Student: What is the target, and where does the binder sit?

Tutor: It is a GOLD domain-containing protein from Flavobacteriales, possibly just one domain of it. A nanobody covers strands rich in aromatic residues, plus neighbouring loops. Every structure and change in binding here is a prediction, not a measurement.

Student: The target sequence is: MTTLLSCSLDEPDRYNFYVLPVESYTMPSTFKVGASHKIELKYQRPTVCYNYGGVYYVYGTGADSFTRTIGINANTKVGEVCTEELPPLSDASFNFVPQETGNYKFKFYKGKGPDPDDATKEIDIFEEVAVVVTQ

The starting nanobody, numbered sequentially along its chain, is: EVQLQESGGGLVQAGGSLRLSCAASGSISSSNPMGWYRQAPGKQREVVAVIFGDGSTFYVDSVKGRFTISRDNAKNTVYLQMNSLKPEDTAVYYCNVRLGFSPTDTEWGKGTLVTVSS

The predicted pose of the binder on its target:
Amino acid sequence: MTTLLSCSLDEPDRYNFYVLPVESYTMPSTFKVGASHKIELKYQRPTVCYNYGGVYYVYGTGADSFTRTIGINANTKVGEVCTEELPPLSDASFNFVPQETGNYKFKFYKGKGPDPDDATKEIDIFEEVAVVVTQ
Amino acid sequence: EVQLQESGGGLVQAGGSLRLSCAASGSISSSNPMGWYRQAPGKQREVVAVIFGDGSTFYVDSVKGRFTISRDNAKNTVYLQMNSLKPEDTAVYYCNVRLGFSPTDTEWGKGTLVTVSS
């Protein structure tokens, strides 16, 4: 009977993963094909126990190949005791290196909100920003 | 429709190494986050490692320094190099890919068994 309780304590290796909204962004005024462009982000961690996991940066396929969806990956450790104190806004950034000229669309994740077509549902809300890439 | 196929599992002695592969097919890009999870008998499924579209990684503390996640973007294939294996690493290893923001926007492979003998 001496070892069964220690097996249940292995749960500290479990994590919950989240995509946090982008509070604000800063980007350059011009975009050139082949060049690296730094996009700076601010985001709000709900508590100090939210660990930054990189920028969620996903591009589509086909008709959506010029669309970039942006959010903040984060995780919390299951079972960690954490205060509810709201930390200051945090910084993140990513680099945008377009390989083609054209009209790109950045979709910055803004959190959940009501579905305009069905008020009983929540959907993911995005701020869409046009990005024109030239030679 | 996205499908995931793991390979590379098997029996290995403690201290040994294995390399797992997970090939993704269907409508995904190299920017979709992909990860490895494992489930040992009698335990809940746990994260092992995640690789994000920008190449950044996450590792659970118990595997840091021993396991390495990597991705071949041309093949939409993610790898888990497992070194210095221990009997407690024995589990079914699952690959996944995140396709969106809801928990249900995750596709999972069927898993590959890794057994580490003492």
């Amino acid at each position: 009977m001496t070892t069964l309780l220690s097996c249940s304590l292995d749960e500290p290796d479990r994590y919950n993963f989240y995509v946090l909204p982008v509070e604000s962004y800063t980007m350059p005024s011009t975009f050139k094909v082949g060049a690296s462009h730094k996009i700076e982000l601010k985001y709000q961690r709900p508590t100090v126990c939210y660990n930054y996991g990189g920028v969620y940066y996903v591009y589509g396929t086909g008709a959506d190949s010029f669309t970039r969806t942006i959010g903040i990956n984060a995780n919390t450790k299951v079972g960690e005791v954490c205060t509810e104190e709201l930390p200051p806004l945090s910084d993140a950034s990513f680099n945008f290196v377009p390989q083609e000229t054209g009209n790109y669309k950045f979709k910055f994740y803004k959190g959940k909100g009501p579905d305009p077509d069905d008020a009983t549902k929540e959907i993911d809300i995005f701020e869409e920003v046009a990005v024109v890439v030239t030679q | 429709e996205v499908q995931l196929q793991e390979s590379g599992g098997g029996l290995v002695q403690a201290g040994g190494s294995l390399r797992l592969s997970c090939a993704a097919s269907g409508s995904i890009s190299s920017s979709n986050p992909m990860g490895w999870y494992r489930q040992a008998p009698g335990k809940q499924r746990e994260v092992v490692a995640v690789i994000f579209g920008d190449g950044s990684t996450f590792y659970v503390d118990s595997v840091k320094g021993r396991f390495t996640i990597s991705r071949d973007n041309a093949k939409n294939t993610v790898y888990l190099q497992m070194n210095s294996l221990k009997p407690e690493d024995t589990a079914v290893y699952y690959c996944n890919v995140r396709l969106g923001f809801s928990p249900t926007d995750t596709e999972w492979g069927k898993g590959t068994l890794v057994t580490v003998s003492s």

What touches what?

Tutor: The binder's CDR1 serines S29, S30 and S31 hydrogen-bond to target Y59. Its V47, V50 and F58 cover the patch formed by target Y15 and F17, while F101 in CDR3 lies against another around target V19, Y109 and F126. Each design mutates the incumbent, the best binder so far.

Student: Is F52I predicted to strengthen or weaken binding?

Tutor: To strengthen it, so this becomes the incumbent. In CDR2, phenylalanine rests on target N73, whereas isoleucine meets target G54. A compact, branched side chain may fit well beside glycine's exposed backbone.

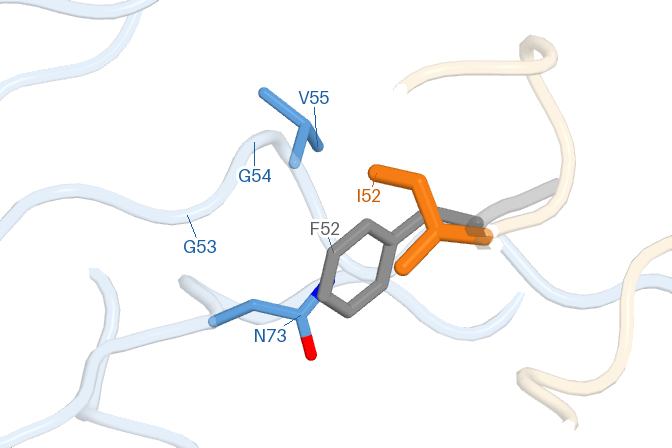
F52I near target G54 and N73, with the old side chain gray, the new one orange and target residues blue. In every panel, a dashed line is a polar contact in that particular model; the text goes by what most predictions agree on, which may be fewer bonds.

Student: With N32M, I52F and F101P, would the binder lose grip?

Tutor: No, its predicted grip tightens greatly, and all three carry forward. In CDR1, methionine packs against target V58, which asparagine only grazes. The restored F52 touches target F17 and N73. P101 gives up phenylalanine's contacts with target Y56 and T69 but keeps V19, Y109, D124 and F126. In the framework, E46 now meets target R14, and the S62 backbone hydrogen-bonds to target D13. Better hydrophobic packing and a stiffer CDR3 could both contribute, but this design cannot apportion the credit.

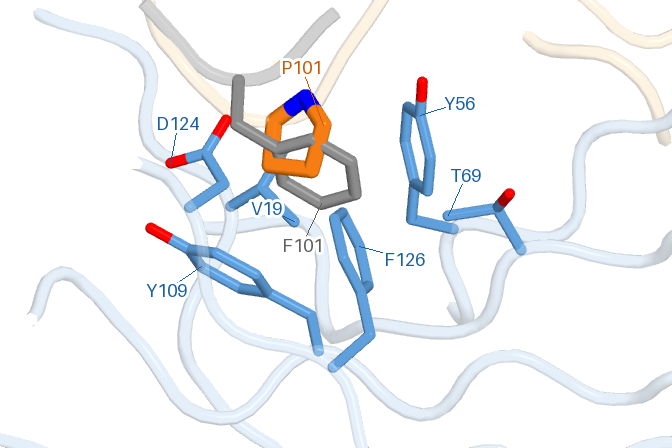
F101P amid target V19, Y56, Y109 and F126.

Student: What do S31I, P33Y and F58E do to affinity?

Tutor: They sharply lower predicted affinity, leaving no reliable bound arrangement. In the incumbent, S31 hydrogen-bonds to the target's Y59 backbone, P33 rests on target Y56, and F58 in CDR2 covers target Y15 and F17. Losing a hydroxyl, adding bulk or putting charge on an aromatic patch could each be responsible.

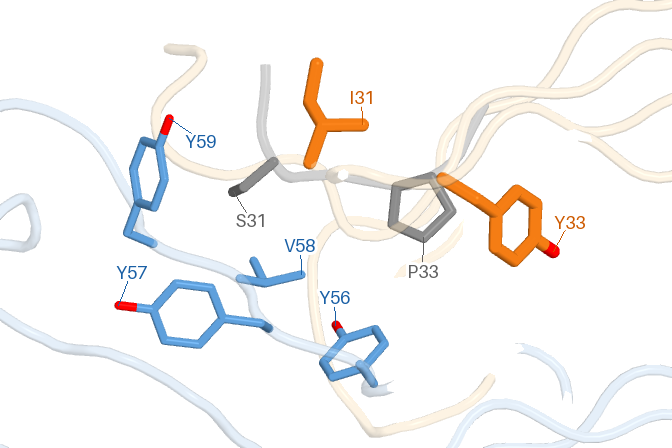
S31I and P33Y, overlaid on the incumbent's pose, near target Y56, V58 and Y59.

Student: Tell me if S29A, P101K and D105N compromise binding.

Tutor: Yes, predicted binding suffers badly, and no convincing complex emerges. Alanine lacks the hydroxyl of S29, which bonds to the target's Y59 backbone, and lysine brings charge to P101's largely hydrophobic patch. Neutralising D105 in CDR3 might ease repulsion from target D124, but any benefit is hidden.

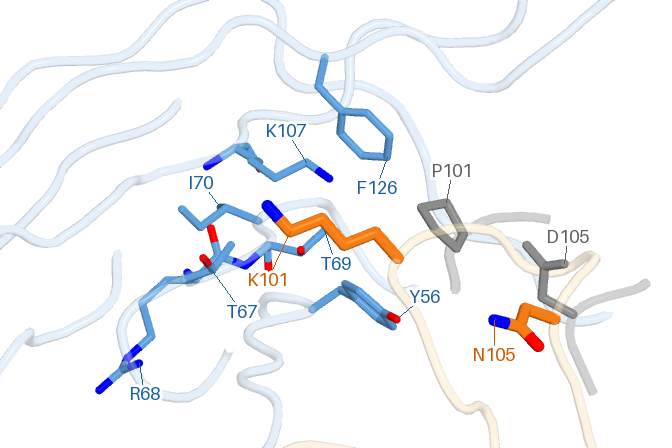
P101K and D105N, overlaid on the incumbent's pose, near target Y56, T69 and F126.

Student: Say whether S29R, F58Y and G100E hurt or help.

Tutor: They are predicted to hurt severely, and the binder's placement becomes uncertain. Arginine is much larger than S29, which nestles against target Y59 and G60. Tyrosine adds a hydroxyl near target Y15 and F17. G100 only brushes target Y56, but its flexibility may matter to CDR3. The effects cannot be separated.

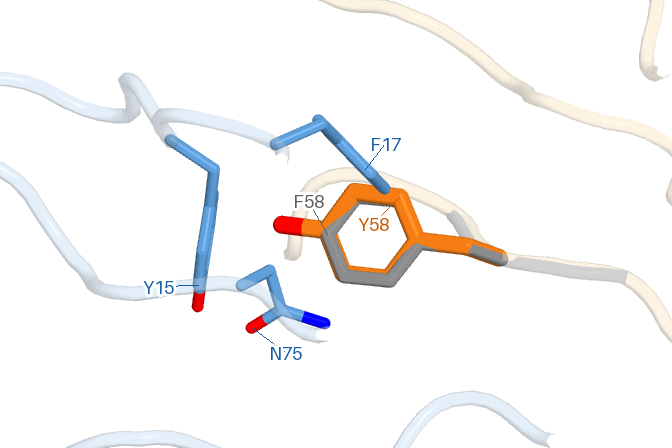
F58Y, overlaid on the incumbent's pose, near target Y15, F17 and N75.

Student: Should F52R, F58L and S102G strengthen or weaken binding?

Tutor: The prediction is much weaker binding, with no trustworthy pose. The binder gives up both CDR2 rings that touch target F17, along with the CDR3 serine that hydrogen-bonds to target K112. Any of those losses might matter.

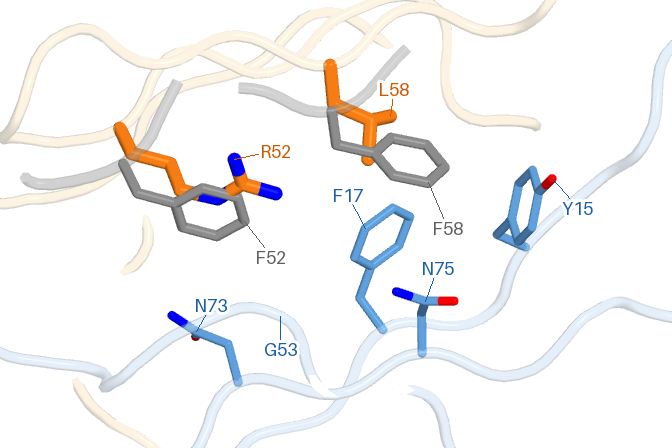
F58L and F52R near target Y15, F17 and N73.

Student: Would S31A loosen the grip?

Tutor: Yes, the modelled grip loosens. Alanine still touches target V58 and Y59, but the hydrogen bond to the Y59 backbone disappears, as does neighbouring S30's bond to Y59. The hydroxyl seems both to anchor CDR1 and to position its neighbour.

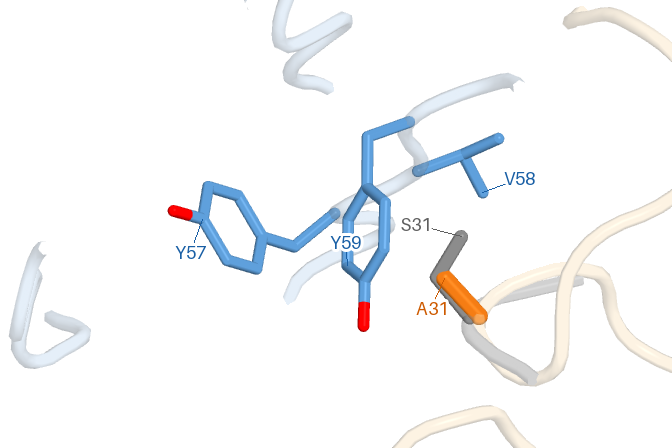
S31A beside target Y57, V58 and Y59.

Student: What happens to affinity with S30G, P101E and S102M?

Tutor: Predicted affinity plunges, and the binder finds no dependable position. The serines that bond to target Y59 and K112 are gone, and glutamate replaces a proline touching target D124. Charge repulsion is plausible, though unproven.

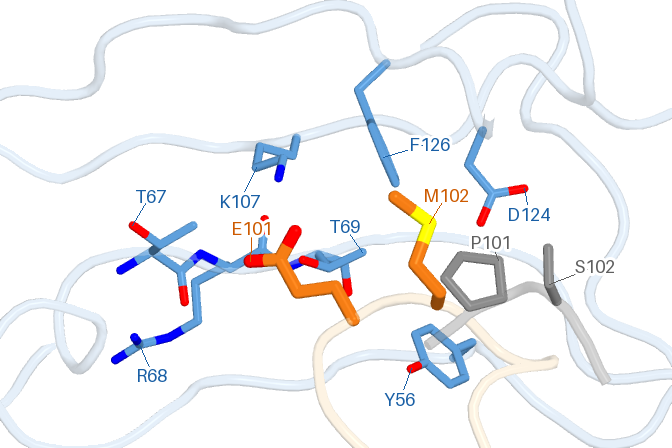
P101E and S102M, overlaid on the incumbent's pose, near target Y56, D124 and F126.

Student: Does M32V compromise binding?

Tutor: Yes, predicted binding weakens. Valine scarcely reaches target V58, where methionine packs, and a new hydrogen bond from binder S27 to target T61 does not compensate. Since asparagine also falls short, this position appears to need reach, which hydrophobicity alone cannot replace.

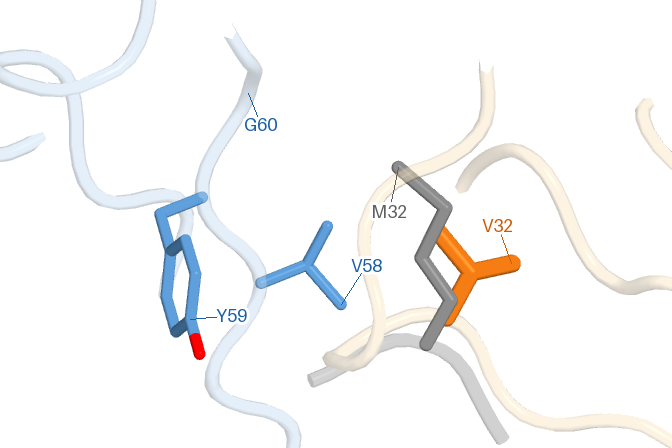
M32V near target V58, Y59 and G60.

Student: Does V50A hurt or help?

Tutor: Neither; predicted binding stays about the same, and the incumbent keeps valine. Both side chains touch target F17 from CDR2, so the extra methyl groups apparently add little.

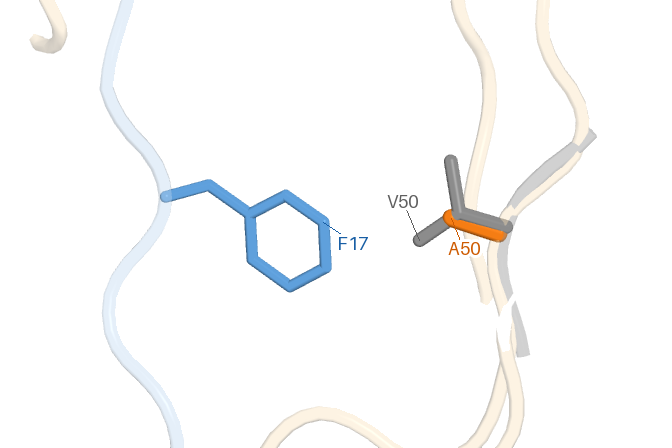
V50A beside target F17.

Student: Are S31D, V50R and F52G predicted to strengthen or weaken binding?

Tutor: To weaken it greatly. D31 still touches target Y59 but loses the backbone hydrogen bond and target V58. R50 stays against target F17, while G52 makes no lasting contact. Binder S56 gains a bond to the target's G53 backbone, but S30's bond to target Y59 goes, as does framework packing on target R14 and D13. The damage looks widely spread.

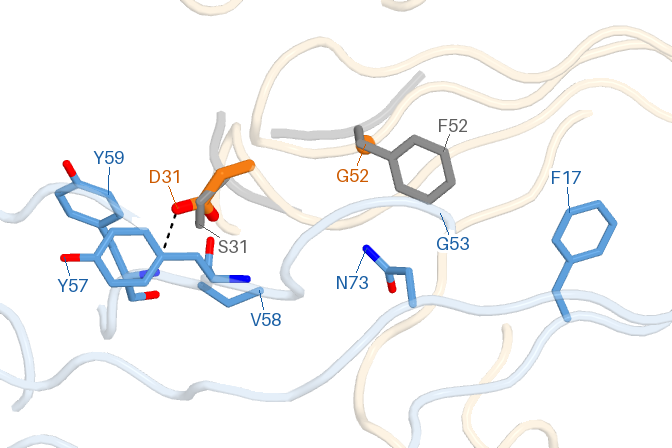
S31D and F52G near target F17, V58, Y59 and N73.

Student: Would the binder lose grip with S31V?

Tutor: Yes, it is expected to hold less tightly. Valine keeps contact with target V58 and Y59 but cannot make serine's hydrogen bond. Binder S30 loses its bond to target Y59, and S29 its packing there. As with alanine, nonpolar contact seems a poor substitute for the hydroxyl.

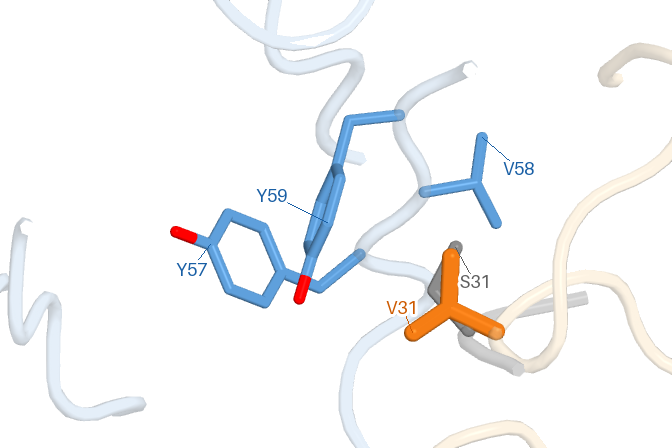
S31V beside target Y57, V58 and Y59.

Student: What do S31I, F52L and R98F do to affinity?

Tutor: Computed affinity drops steeply, with no credible docking. Isoleucine removes that same hydroxyl, leucine replaces the ring on target F17 and N73, and phenylalanine replaces a CDR3 arginine that skims target F17, Y18, V19 and Y56. Position 31 is a reasonable suspect, but the others may contribute.

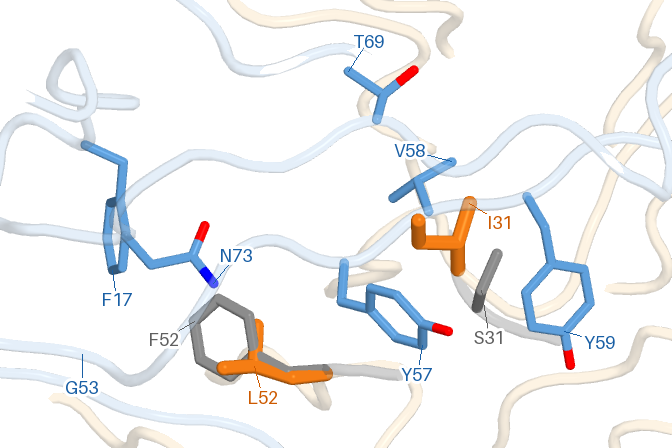
S31I and F52L, overlaid on the incumbent's pose, near target F17, Y59 and N73.

Student: Tell me if P101L compromises binding.

Tutor: Yes, severely, according to the prediction. Leucine keeps proline's partners and adds target Y56. Yet binder P33 loses Y56, V60 loses target Y15, and S62 loses its backbone bond to target D13. Proline's compact, rigid ring may let the whole nanobody seat properly, so more local contact need not make a better interface.

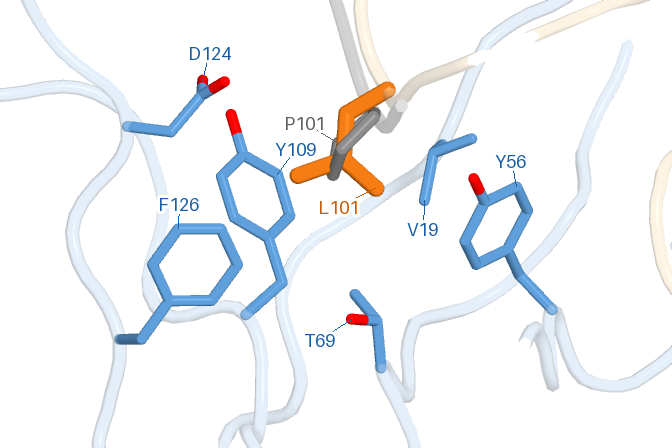
P101L amid target V19, Y56, Y109 and F126.

Student: Do M32E, V50F and P101Y hurt or help?

Tutor: They hurt predicted binding badly, leaving the pose unresolved. Glutamate puts charge where methionine meets target V58, phenylalanine may crowd target F17, and tyrosine replaces the compact proline beside target V19 and Y109. None can be blamed alone.

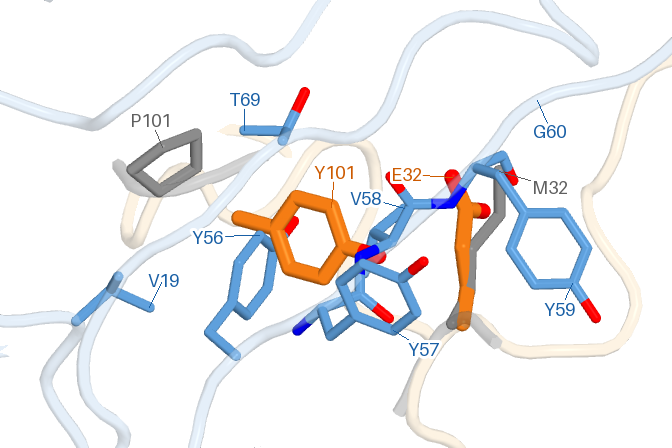
P101Y and M32E, overlaid on the incumbent's pose, near target V19, Y56 and V58.

Student: Would F58P, G100L and P101K strengthen or weaken binding?

Tutor: They are predicted to weaken it drastically, with no well-defined complex. The ring covering target Y15 and F17 is removed, and CDR3 trades its glycine and proline for larger residues, which could reshape the loop beside target V19 and Y56.

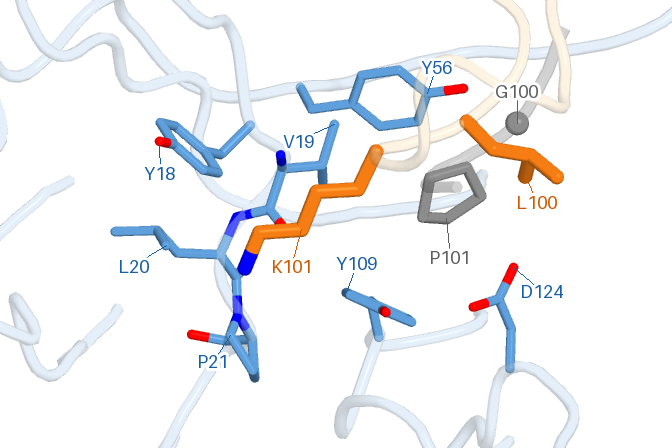
P101K and G100L, overlaid on the incumbent's pose, near target V19, Y56 and Y109.

Student: Which design is best overall?

Tutor: The second, which differs from the start only by N32M and F101P. It has a confidently modelled interface and far stronger predicted binding. Its sequence is: EVQLQESGGGLVQAGGSLRLSCAASGSISSSMPMGWYRQAPGKQREVVAVIFGDGSTFYVDSVKGRFTISRDNAKNTVYLQMNSLKPEDTAVYYCNVRLGPSPTDTEWGKGTLVTVSS

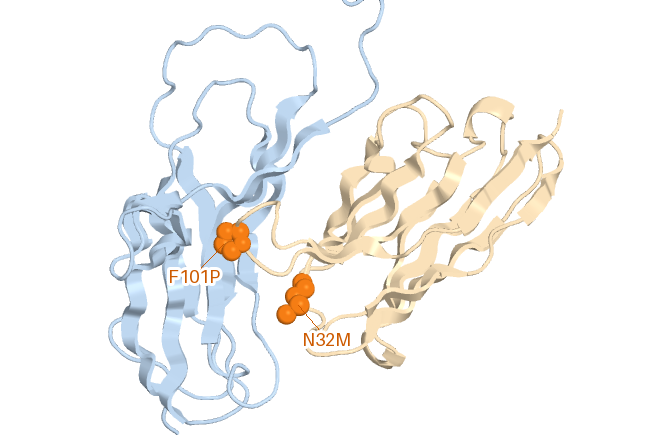
The final complex, with the target pale blue, the binder pale orange and side chains that differ from the start as orange spheres.

Student: So what does this target want from a binder?

Tutor: The predictions favor CDR1 serines hydrogen-bonding to target Y59, especially S31, and a long hydrophobic side chain such as M32 reaching target V58. At binder position 101 they favor compact, rigid proline against target V19, Y109 and F126.

The best design also covers target Y15 and F17 with V47, V50, F52 and F58. Position 50 tolerates alanine, and isoleucine at 52 is favored in the starting background. F58 seems worth keeping, though it never changes alone.

The predictions argue against nonpolar replacements for S31, shortening M32 and putting leucine at 101. Charge or extra bulk on the hydrophobic patches also looks risky, although that evidence comes only from combined mutations.